A nanobody against this site on the GIY-YIG nuclease family protein from Sphingobacterium faces a mixed chemical surface. Hydrophobic side chains from strands, helices and loops lie among charged groups and exposed backbone, so a binder must cover nonpolar patches while compensating the polar groups it removes from water.

Target sequence: MNTYYIYISTDANRQFLQAGMTTDIQQIALLNRVVFLEMYTNQADAEKKLNELSFGRIVRERLVRKQNPNWLNLHLPIPNNKKAAVYA

Starting nanobody: QVKLQESGGGLVQPGGSLRLSCASSVPISRFILMGWYRQAPGKQRELVAGITRVGRTSYADSVKGRFTISRDDAKNTVFLQMNSLTTEDTAVYYCNAILVRLREAYEYWGQGTQVTVSS

Backbone model:
Amino acid sequence: MNTYYIYISTDANRQFLQAGMTTDIQQIALLNRVVFLEMYTNQADAEKKLNELSFGRIVRERLVRKQNPNWLNLHLPIPNNKKAAVYA
Amino acid sequence: QVKLQESGGGLVQPGGSLRLSCASSVPISRFILMGWYRQAPGKQRELVAGITRVGRTSYADSVKGRFTISRDDAKNTVFLQMNSLTTEDTAVYYCNAILVRLREAYEYWGQGTQVTVSS
Repeated sequence: MNTYYIYISTDANRQFLQAGMTTDIQQIALLNRVVFLEMYTNQADAEKKLNELSFGRIVRERLVRKQNPNWLNLHLPIPNNKKAAVYA
Repeated sequence: QVKLQESGGGLVQPGGSLRLSCASSVPISRFILMGWYRQAPGKQRELVAGITRVGRTSYADSVKGRFTISRDDAKNTVFLQMNSLTTEDTAVYYCNAILVRLREAYEYWGQGTQVTVSS
């Protein structure tokens, strides 16, 4: 059985929001910034989601704002330096 | 070296509950994805539930509403709460984690824990 990944990728300035689908997590690792990721076990459901996201940038942007409001890049570890702000 | 260790499997009656744990030897915040897969005898391994670094969860249709994946970053552990179990849930359950580093994905698996639902 395949896991189907639905993703939204972008650039540092959010000039594009590109939706895609793949069964290969290596393809996701090659993207610069991933701001949305969801898994499906059913290809038809994944394709329906991808088609929904293709309606326009506003649809993709609303989804990202709702699910990842800080626009974190999922490729980067969560910052943990707040505990290290010891001084000054 | 990343190591994942599942626990919490066992024998349970239909309608019962179990909670699986997956302890990681490294902080789980390093993984883009963690999840649970299962494999019943004679079947292919299938995704049960997944959780992203930011807490977005995903479920197979067959378990939605009955199973809940969660994470505790302080304990480096991911959980699967399994409720309303049926004999169809009998399988070996595997913890899975994916690390993305330098444009490559690295996949890690636990050894699995047996869940048996039987009267």

All structures and outcomes here are computed by a structure prediction model rather than measured, and real binding may differ. Numbering is sequential along each chain and follows no antibody scheme. Each variant edits the incumbent, the best nanobody so far, and its edits carry forward only if it ranks better.

## Variant 1: I51L

I51L alters a CDR2 isoleucine that only grazes target Met39. The ranking is essentially unchanged. Leucine makes the same marginal contact, which probably leaves the target little means of distinguishing the isomers.

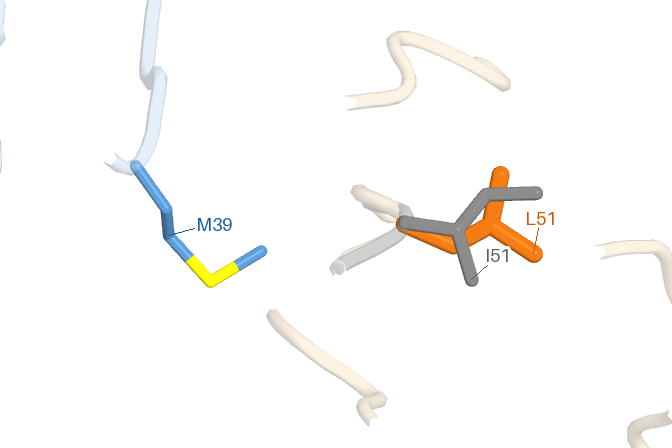
I51L is shown beside target Met39, with the old side chain gray, the new one orange and the target blue. Here and below, any dashes link polar atoms that lie close in one sampled model; the text follows the consensus of the predictions, so the two can differ.

## Variant 2: S58P/A105L

Binder Ser58 contacts target Met39 and hydrogen-bonds to its backbone, while Ala105 in CDR3 rests against target Ile25 and Gln26. S58P/A105L ranks worse. Proline meets target Glu38 and Tyr40 but cannot donate a hydrogen bond; leucine keeps alanine's neighbours but loses a backbone hydrogen bond to Gln26. Either missing bond could contribute.

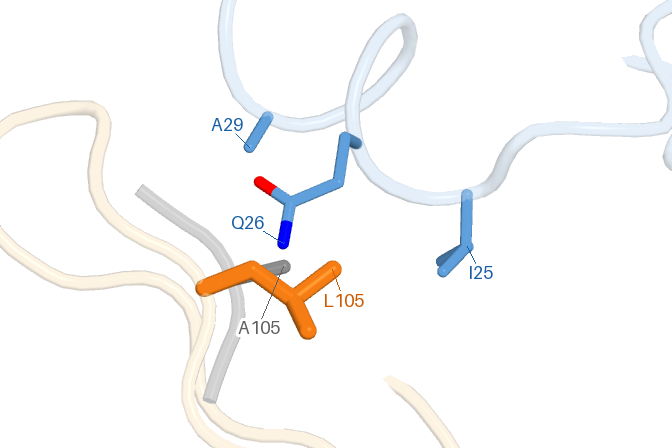
A105L is shown with target Ile25, Gln26 and Ala29.

## Variant 3: L33F/T52E

L33F/T52E replaces CDR1 Leu33, which lies on target Tyr5, Leu37 and Met39, and CDR2 Thr52, which also touches Leu37. The predicted loss is large. Phenylalanine retains only Met39. Glutamate bonds to the Met39 backbone but sits against target Glu38, so charge repulsion may compound a poor aromatic fit.

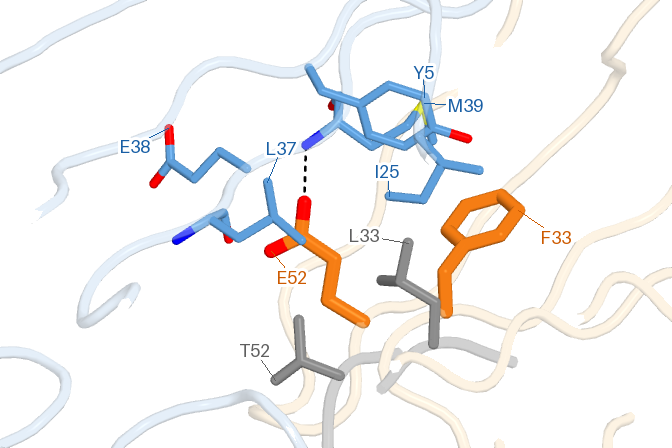
L33F/T52E appears with target Tyr5, Leu37, Glu38 and Met39.

## Variant 4: S58T/A105D

S58T/A105D adds a methyl group to the serine bonded to target Met39 and puts a charge at the alanine beside target Ile25 and Gln26. The variant ranks far worse. No reliable pose emerges, so the cost of desolvating aspartate near Ile25 is only a conjecture.

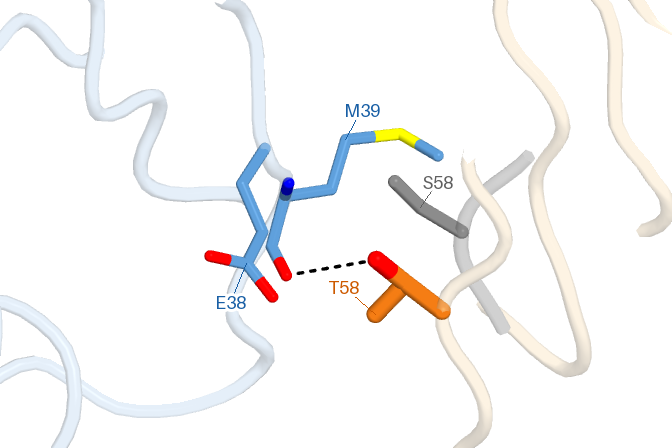
S58T is drawn beside target Glu38 and Met39.

## Variant 5: I32Y/L33F

In CDR1, Ile32 touches target Leu37 and Leu74, and Leu33 covers target Tyr5, Leu37 and Met39. With both made aromatic, I32Y/L33F is expected to be a much weaker binder. Its placement is uncertain, but two adjacent rings may overcrowd the patch.

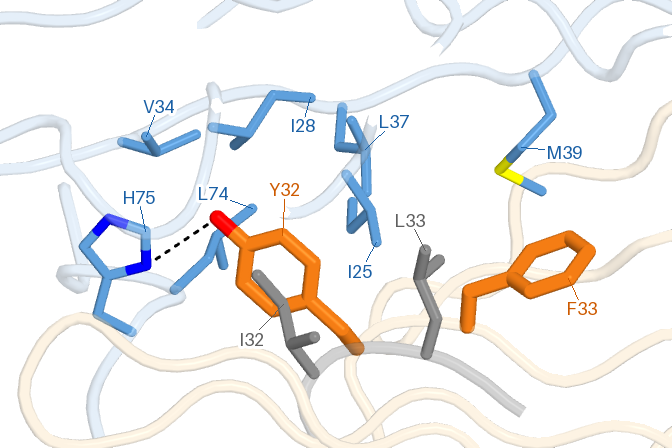
I32Y/L33F is shown with target Leu37, Met39 and Leu74.

## Variant 6: I32H/G50L

I32H/G50L changes the isoleucine on target Leu37 and Leu74, together with a CDR2 glycine that scarcely reaches target Met39. The predicted effect is strongly negative, and the complex cannot be modelled with confidence. Histidine's polarity and leucine's bulk are both plausible causes.

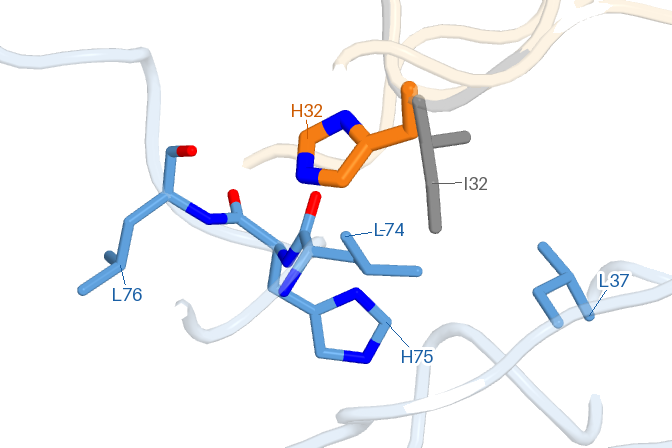
I32H, laid onto the earlier design's pose, appears with target Leu37, Leu74, His75 and Leu76.

## Variant 7: G50D

G50D alone gives an acidic side chain to the glycine skirting target Met39. A large predicted loss follows. Aspartate presses against Met39, and binder Thr52 loses contact with target Leu37, suggesting that a carboxylate is too large or too polar for this space.

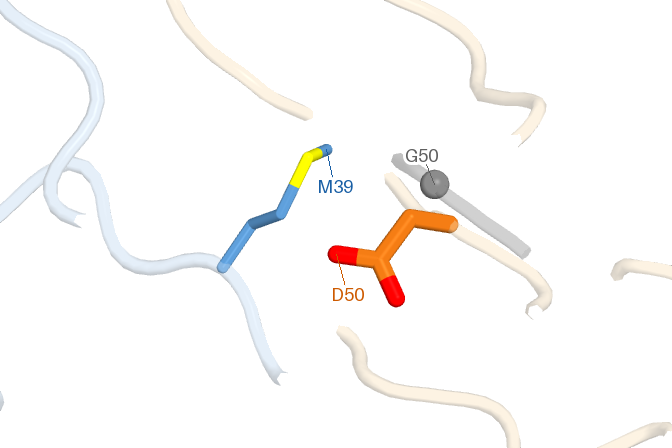
G50D is shown beside target Met39.

## Variant 8: G50N/S58I

G50N/S58I edits both the glycine near target Met39 and the serine bonded to its backbone. It ranks far worse. Both new side chains touch Met39, and isoleucine also reaches target Glu38, but serine's hydrogen bond is gone, as is the one from binder Tyr37 to target Thr3. Added bulk may disturb the fit along this strand.

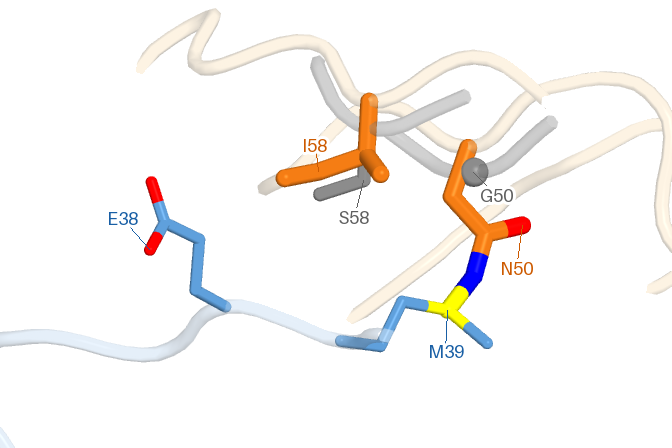
G50N/S58I appears with target Glu38 and Met39.

## Variant 9: L33R/R53Q

Arg53 in CDR2 lies along target Leu76, Pro77 and Ile78 and bonds to the backbone of Leu74 and Leu76. L33R/R53Q replaces it and the leucine on target Tyr5, Leu37 and Met39. A much weaker binder is expected. Glutamine keeps the Leu76 bond and Ile78 contact, while binder Arg33 lies on Leu37 and Met39, where burying charge is probably costly.

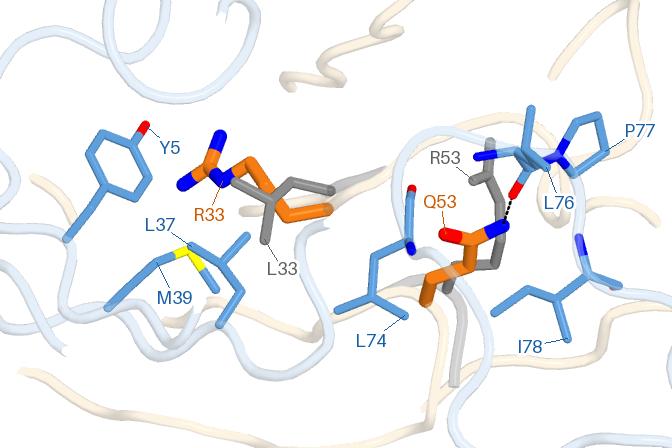
L33R/R53Q is drawn with target Leu37, Met39, Leu74, Leu76 and Ile78.

## Variant 10: I32Y/R103Y

I32Y/R103Y replaces the isoleucine on target Leu37 and Leu74 and a CDR3 arginine bonded to target Asn32 and the Leu30 backbone. The predicted effect is negative. Binder Tyr32 additionally reaches target Ile25, Ile28 and His75, but CDR2 loses contacts and binder Tyr103 lacks the Leu30 bond. The larger CDR1 residue may gain surface at its neighbours' expense.

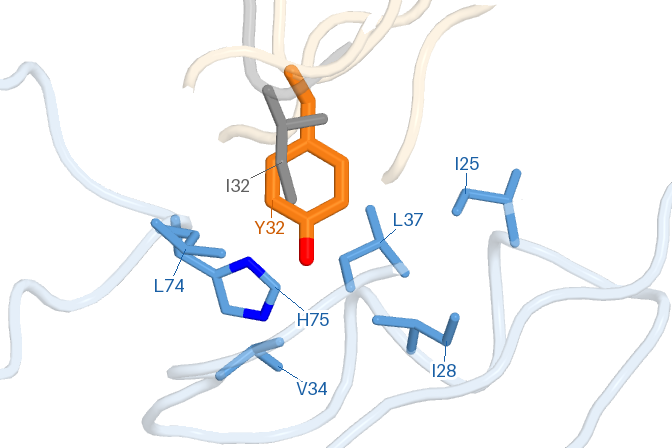
I32Y is shown among target Ile25, Ile28, Leu37, Leu74 and His75.

## Variant 11: G50R

G50R puts a long, cationic side chain on the glycine bordering target Met39. The variant ranks far worse, with no dependable binding geometry. Since either charge is unfavourable here, lack of room is the simplest inference.

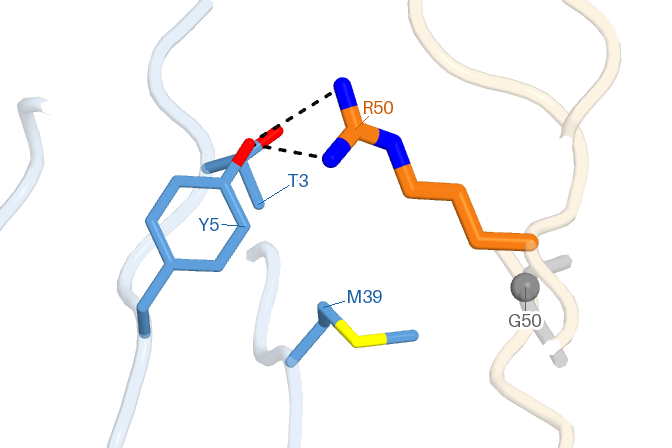
G50R appears with target Thr3, Tyr5 and Met39.

## Variant 12: I98V/E104N

In CDR3, Ile98 contacts target Ile25, while Glu104 only brushes target Gln26 and Ala29. I98V/E104N brings no clear predicted gain or loss. Valine largely withdraws from Ile25, and asparagine remains peripheral. A new bond from the backbone of binder Arg103 to Gln26 may offset the reduced packing.

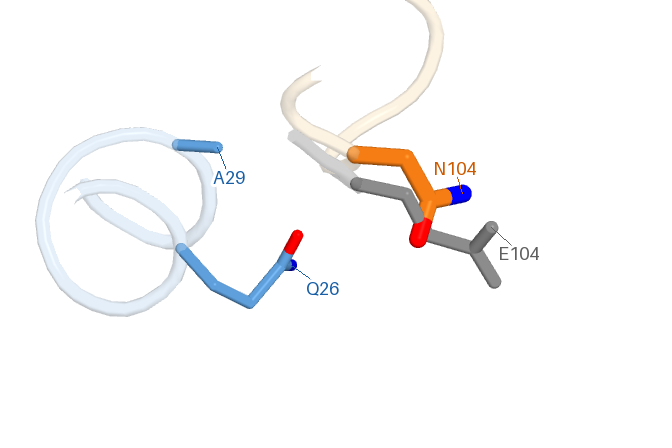
E104N is drawn beside target Gln26 and Ala29.

## Variant 13: I32G/L33V

I32G/L33V shrinks the CDR1 pair covering target Tyr5, Leu37, Met39 and Leu74. The predicted loss is large, and the pose is unresolved. Glycine removes a hydrophobic side chain and adds flexibility, either of which could undermine the loop's fit.

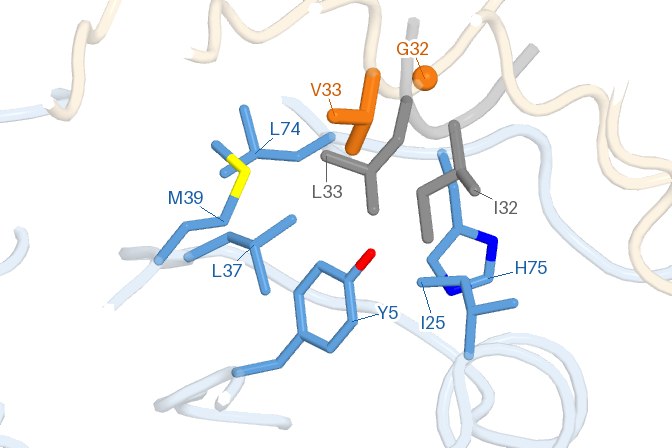
I32G/L33V is shown with target Tyr5, Leu37, Met39 and Leu74.

## Variant 14: S29H/L33V

S29H/L33V again shortens the leucine on target Tyr5, Leu37 and Met39, and changes a CDR1 serine at the fringe of target Pro77 and Ile78. It ranks about level with the incumbent. Histidine stays marginal, and valine keeps only Met39. This tolerance points to I32G as the likelier liability in the preceding variant.

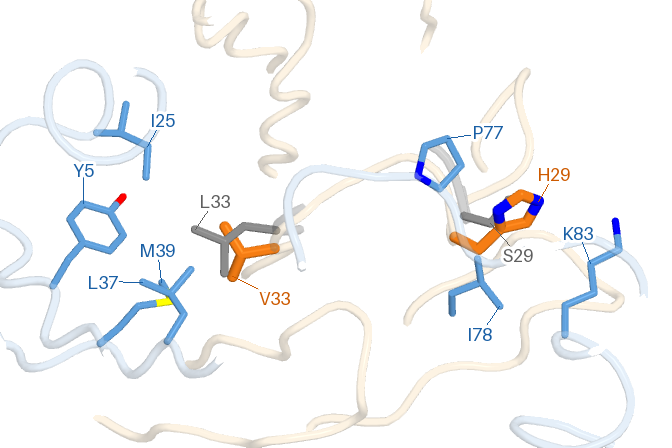
S29H/L33V appears with target Tyr5, Leu37, Met39, Pro77 and Ile78.

## Variant 15: V54I/E104R

V54I/E104R enlarges a CDR2 valine resting on target Leu72 and Leu74 and reverses the charge of the glutamate near target Gln26 and Ala29. The variant ranks better and becomes the incumbent. Isoleucine keeps both leucines and adds target Asn68, whereas arginine hardly engages. Fuller packing is a likely reason, although a charge effect cannot be excluded.

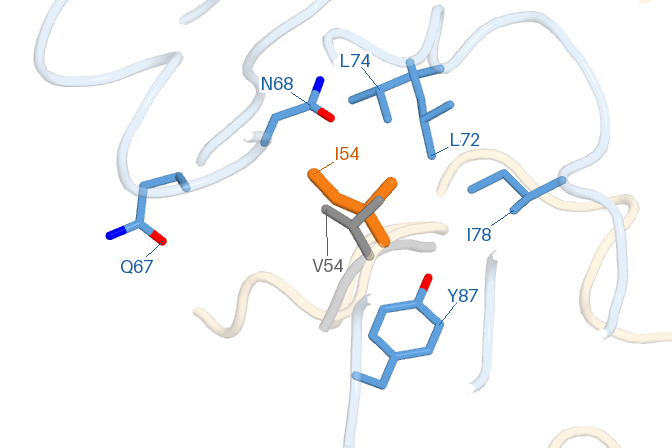
V54I is shown among target Asn68, Leu72, Leu74 and Ile78.

## Variant 16: R53I

R53I replaces the arginine that follows the target loop from Leu74 to Ile78 and bonds to its backbone. The predicted effect is roughly neutral, so the incumbent stays. Isoleucine forfeits the hydrogen bonds but still touches target Leu74, Pro77 and Ile78, suggesting that nonpolar contact can suffice here.

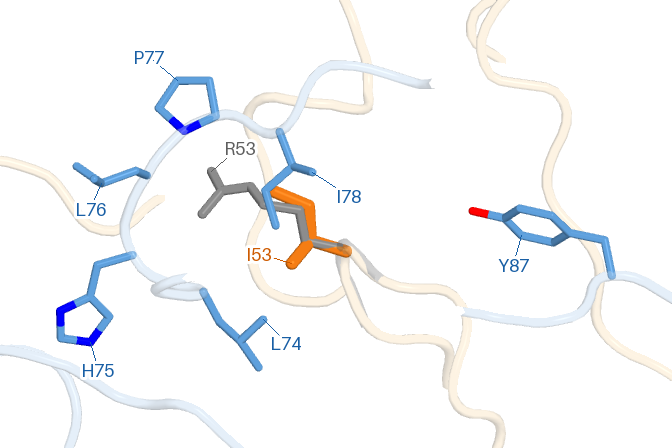
R53I is drawn with target Leu74, Leu76, Pro77 and Ile78.

## Variant 17: R53L/A105L

R53L/A105L places leucine at that same loop-binding arginine and at the alanine against target Ile25 and Gln26. It is expected to be a much weaker binder. Binder Leu53 holds only target Leu74, and binder Leu105 again lacks the backbone bond to Gln26. The pose shifts, breaking framework contacts with target Met1, Thr3 and Met39. Both variants containing A105L rank worse, which implicates that edit without isolating it.

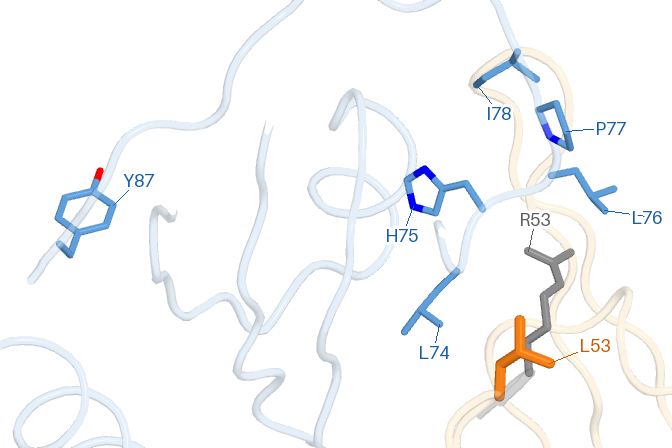
R53L appears with target Leu74, Leu76, Pro77 and Ile78.

## Variant 18: R56T

Arg56 in CDR2 forms a salt bridge with target Glu38, touches target Phe36 and hydrogen-bonds to target Gln67. R56T yields a predicted gain and is carried forward. Threonine keeps only the Gln67 bond, so the contacts do not explain the result. Perhaps immobilising and desolvating arginine costs more than its salt bridge returns.

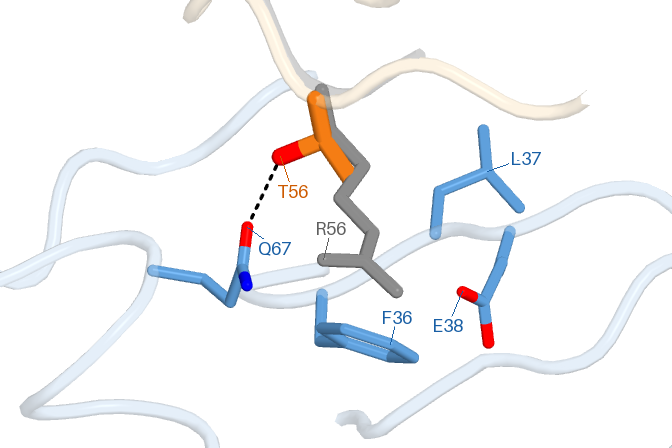
R56T is shown with target Phe36, Leu37, Glu38 and Gln67.

## Variant 19: R53N/V100T

R53N/V100T shortens the arginine bonded to the backbone of target Leu74 and Leu76 and introduces a hydroxyl at the CDR3 valine on target Ala29 and His75. The predicted effect is positive, and both edits are kept. Asparagine preserves both backbone bonds, threonine adds a hydrogen bond to His75, and binder Ser29 gains a backbone-to-backbone bond with target Ile78. Either edit, or both, may improve the polar fit.

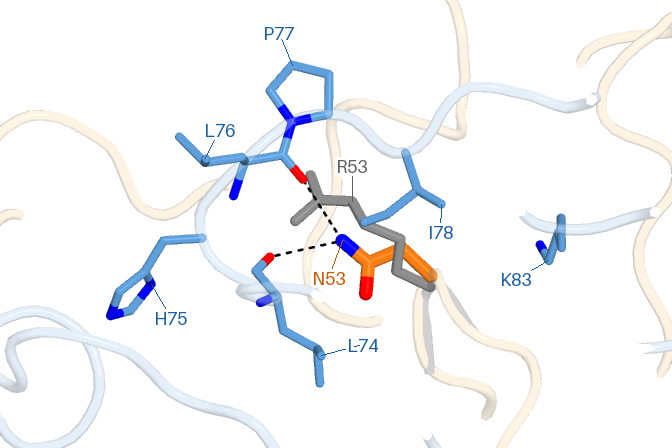
R53N is drawn with target Leu74, His75, Leu76 and Ile78.

## The resulting design and its interface

The best design overall carries R53N/V54I/R56T/V100T/E104R. It ranks far better than the starting nanobody, and its interface is predicted with confidence.

Final sequence: QVKLQESGGGLVQPGGSLRLSCASSVPISRFILMGWYRQAPGKQRELVAGITNIGTTSYADSVKGRFTISRDDAKNTVFLQMNSLTTEDTAVYYCNAILTRLRRAYEYWGQGTQVTVSS

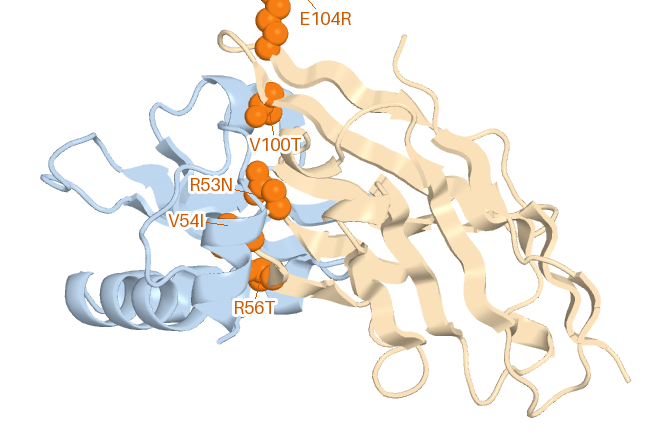
The final complex shows the target in pale blue and the binder in pale orange, with side chains that differ from the start as orange spheres.

The predictions favor moderately sized aliphatic residues over the target's Leu37, Met39 and Leu74: isoleucine at binder positions 32 and 54, and leucine or perhaps valine at 33. Beside Met39, they favor keeping binder Gly50 for its small size and Ser58 for its bond to the target backbone. Small Ala105 suits the binder's contact with the target helix at Ile25 and Gln26.

Around this core, the preferred binder residues are compact hydrogen-bonding ones: Asn53 for the target loop's backbone, Thr56 for target Gln67 and Thr100 for target His75. Among the retained edits, only R56T is tested alone. Binder positions 29, 51, 98 and 104 appear more permissive.

The predictions most clearly disfavor adding a side chain at binder position 50. On the less direct evidence of paired edits, they also disfavor rings or glycine at 32, phenylalanine or arginine at 33, an acid at 52, replacing the serine at 58, and larger residues at 105.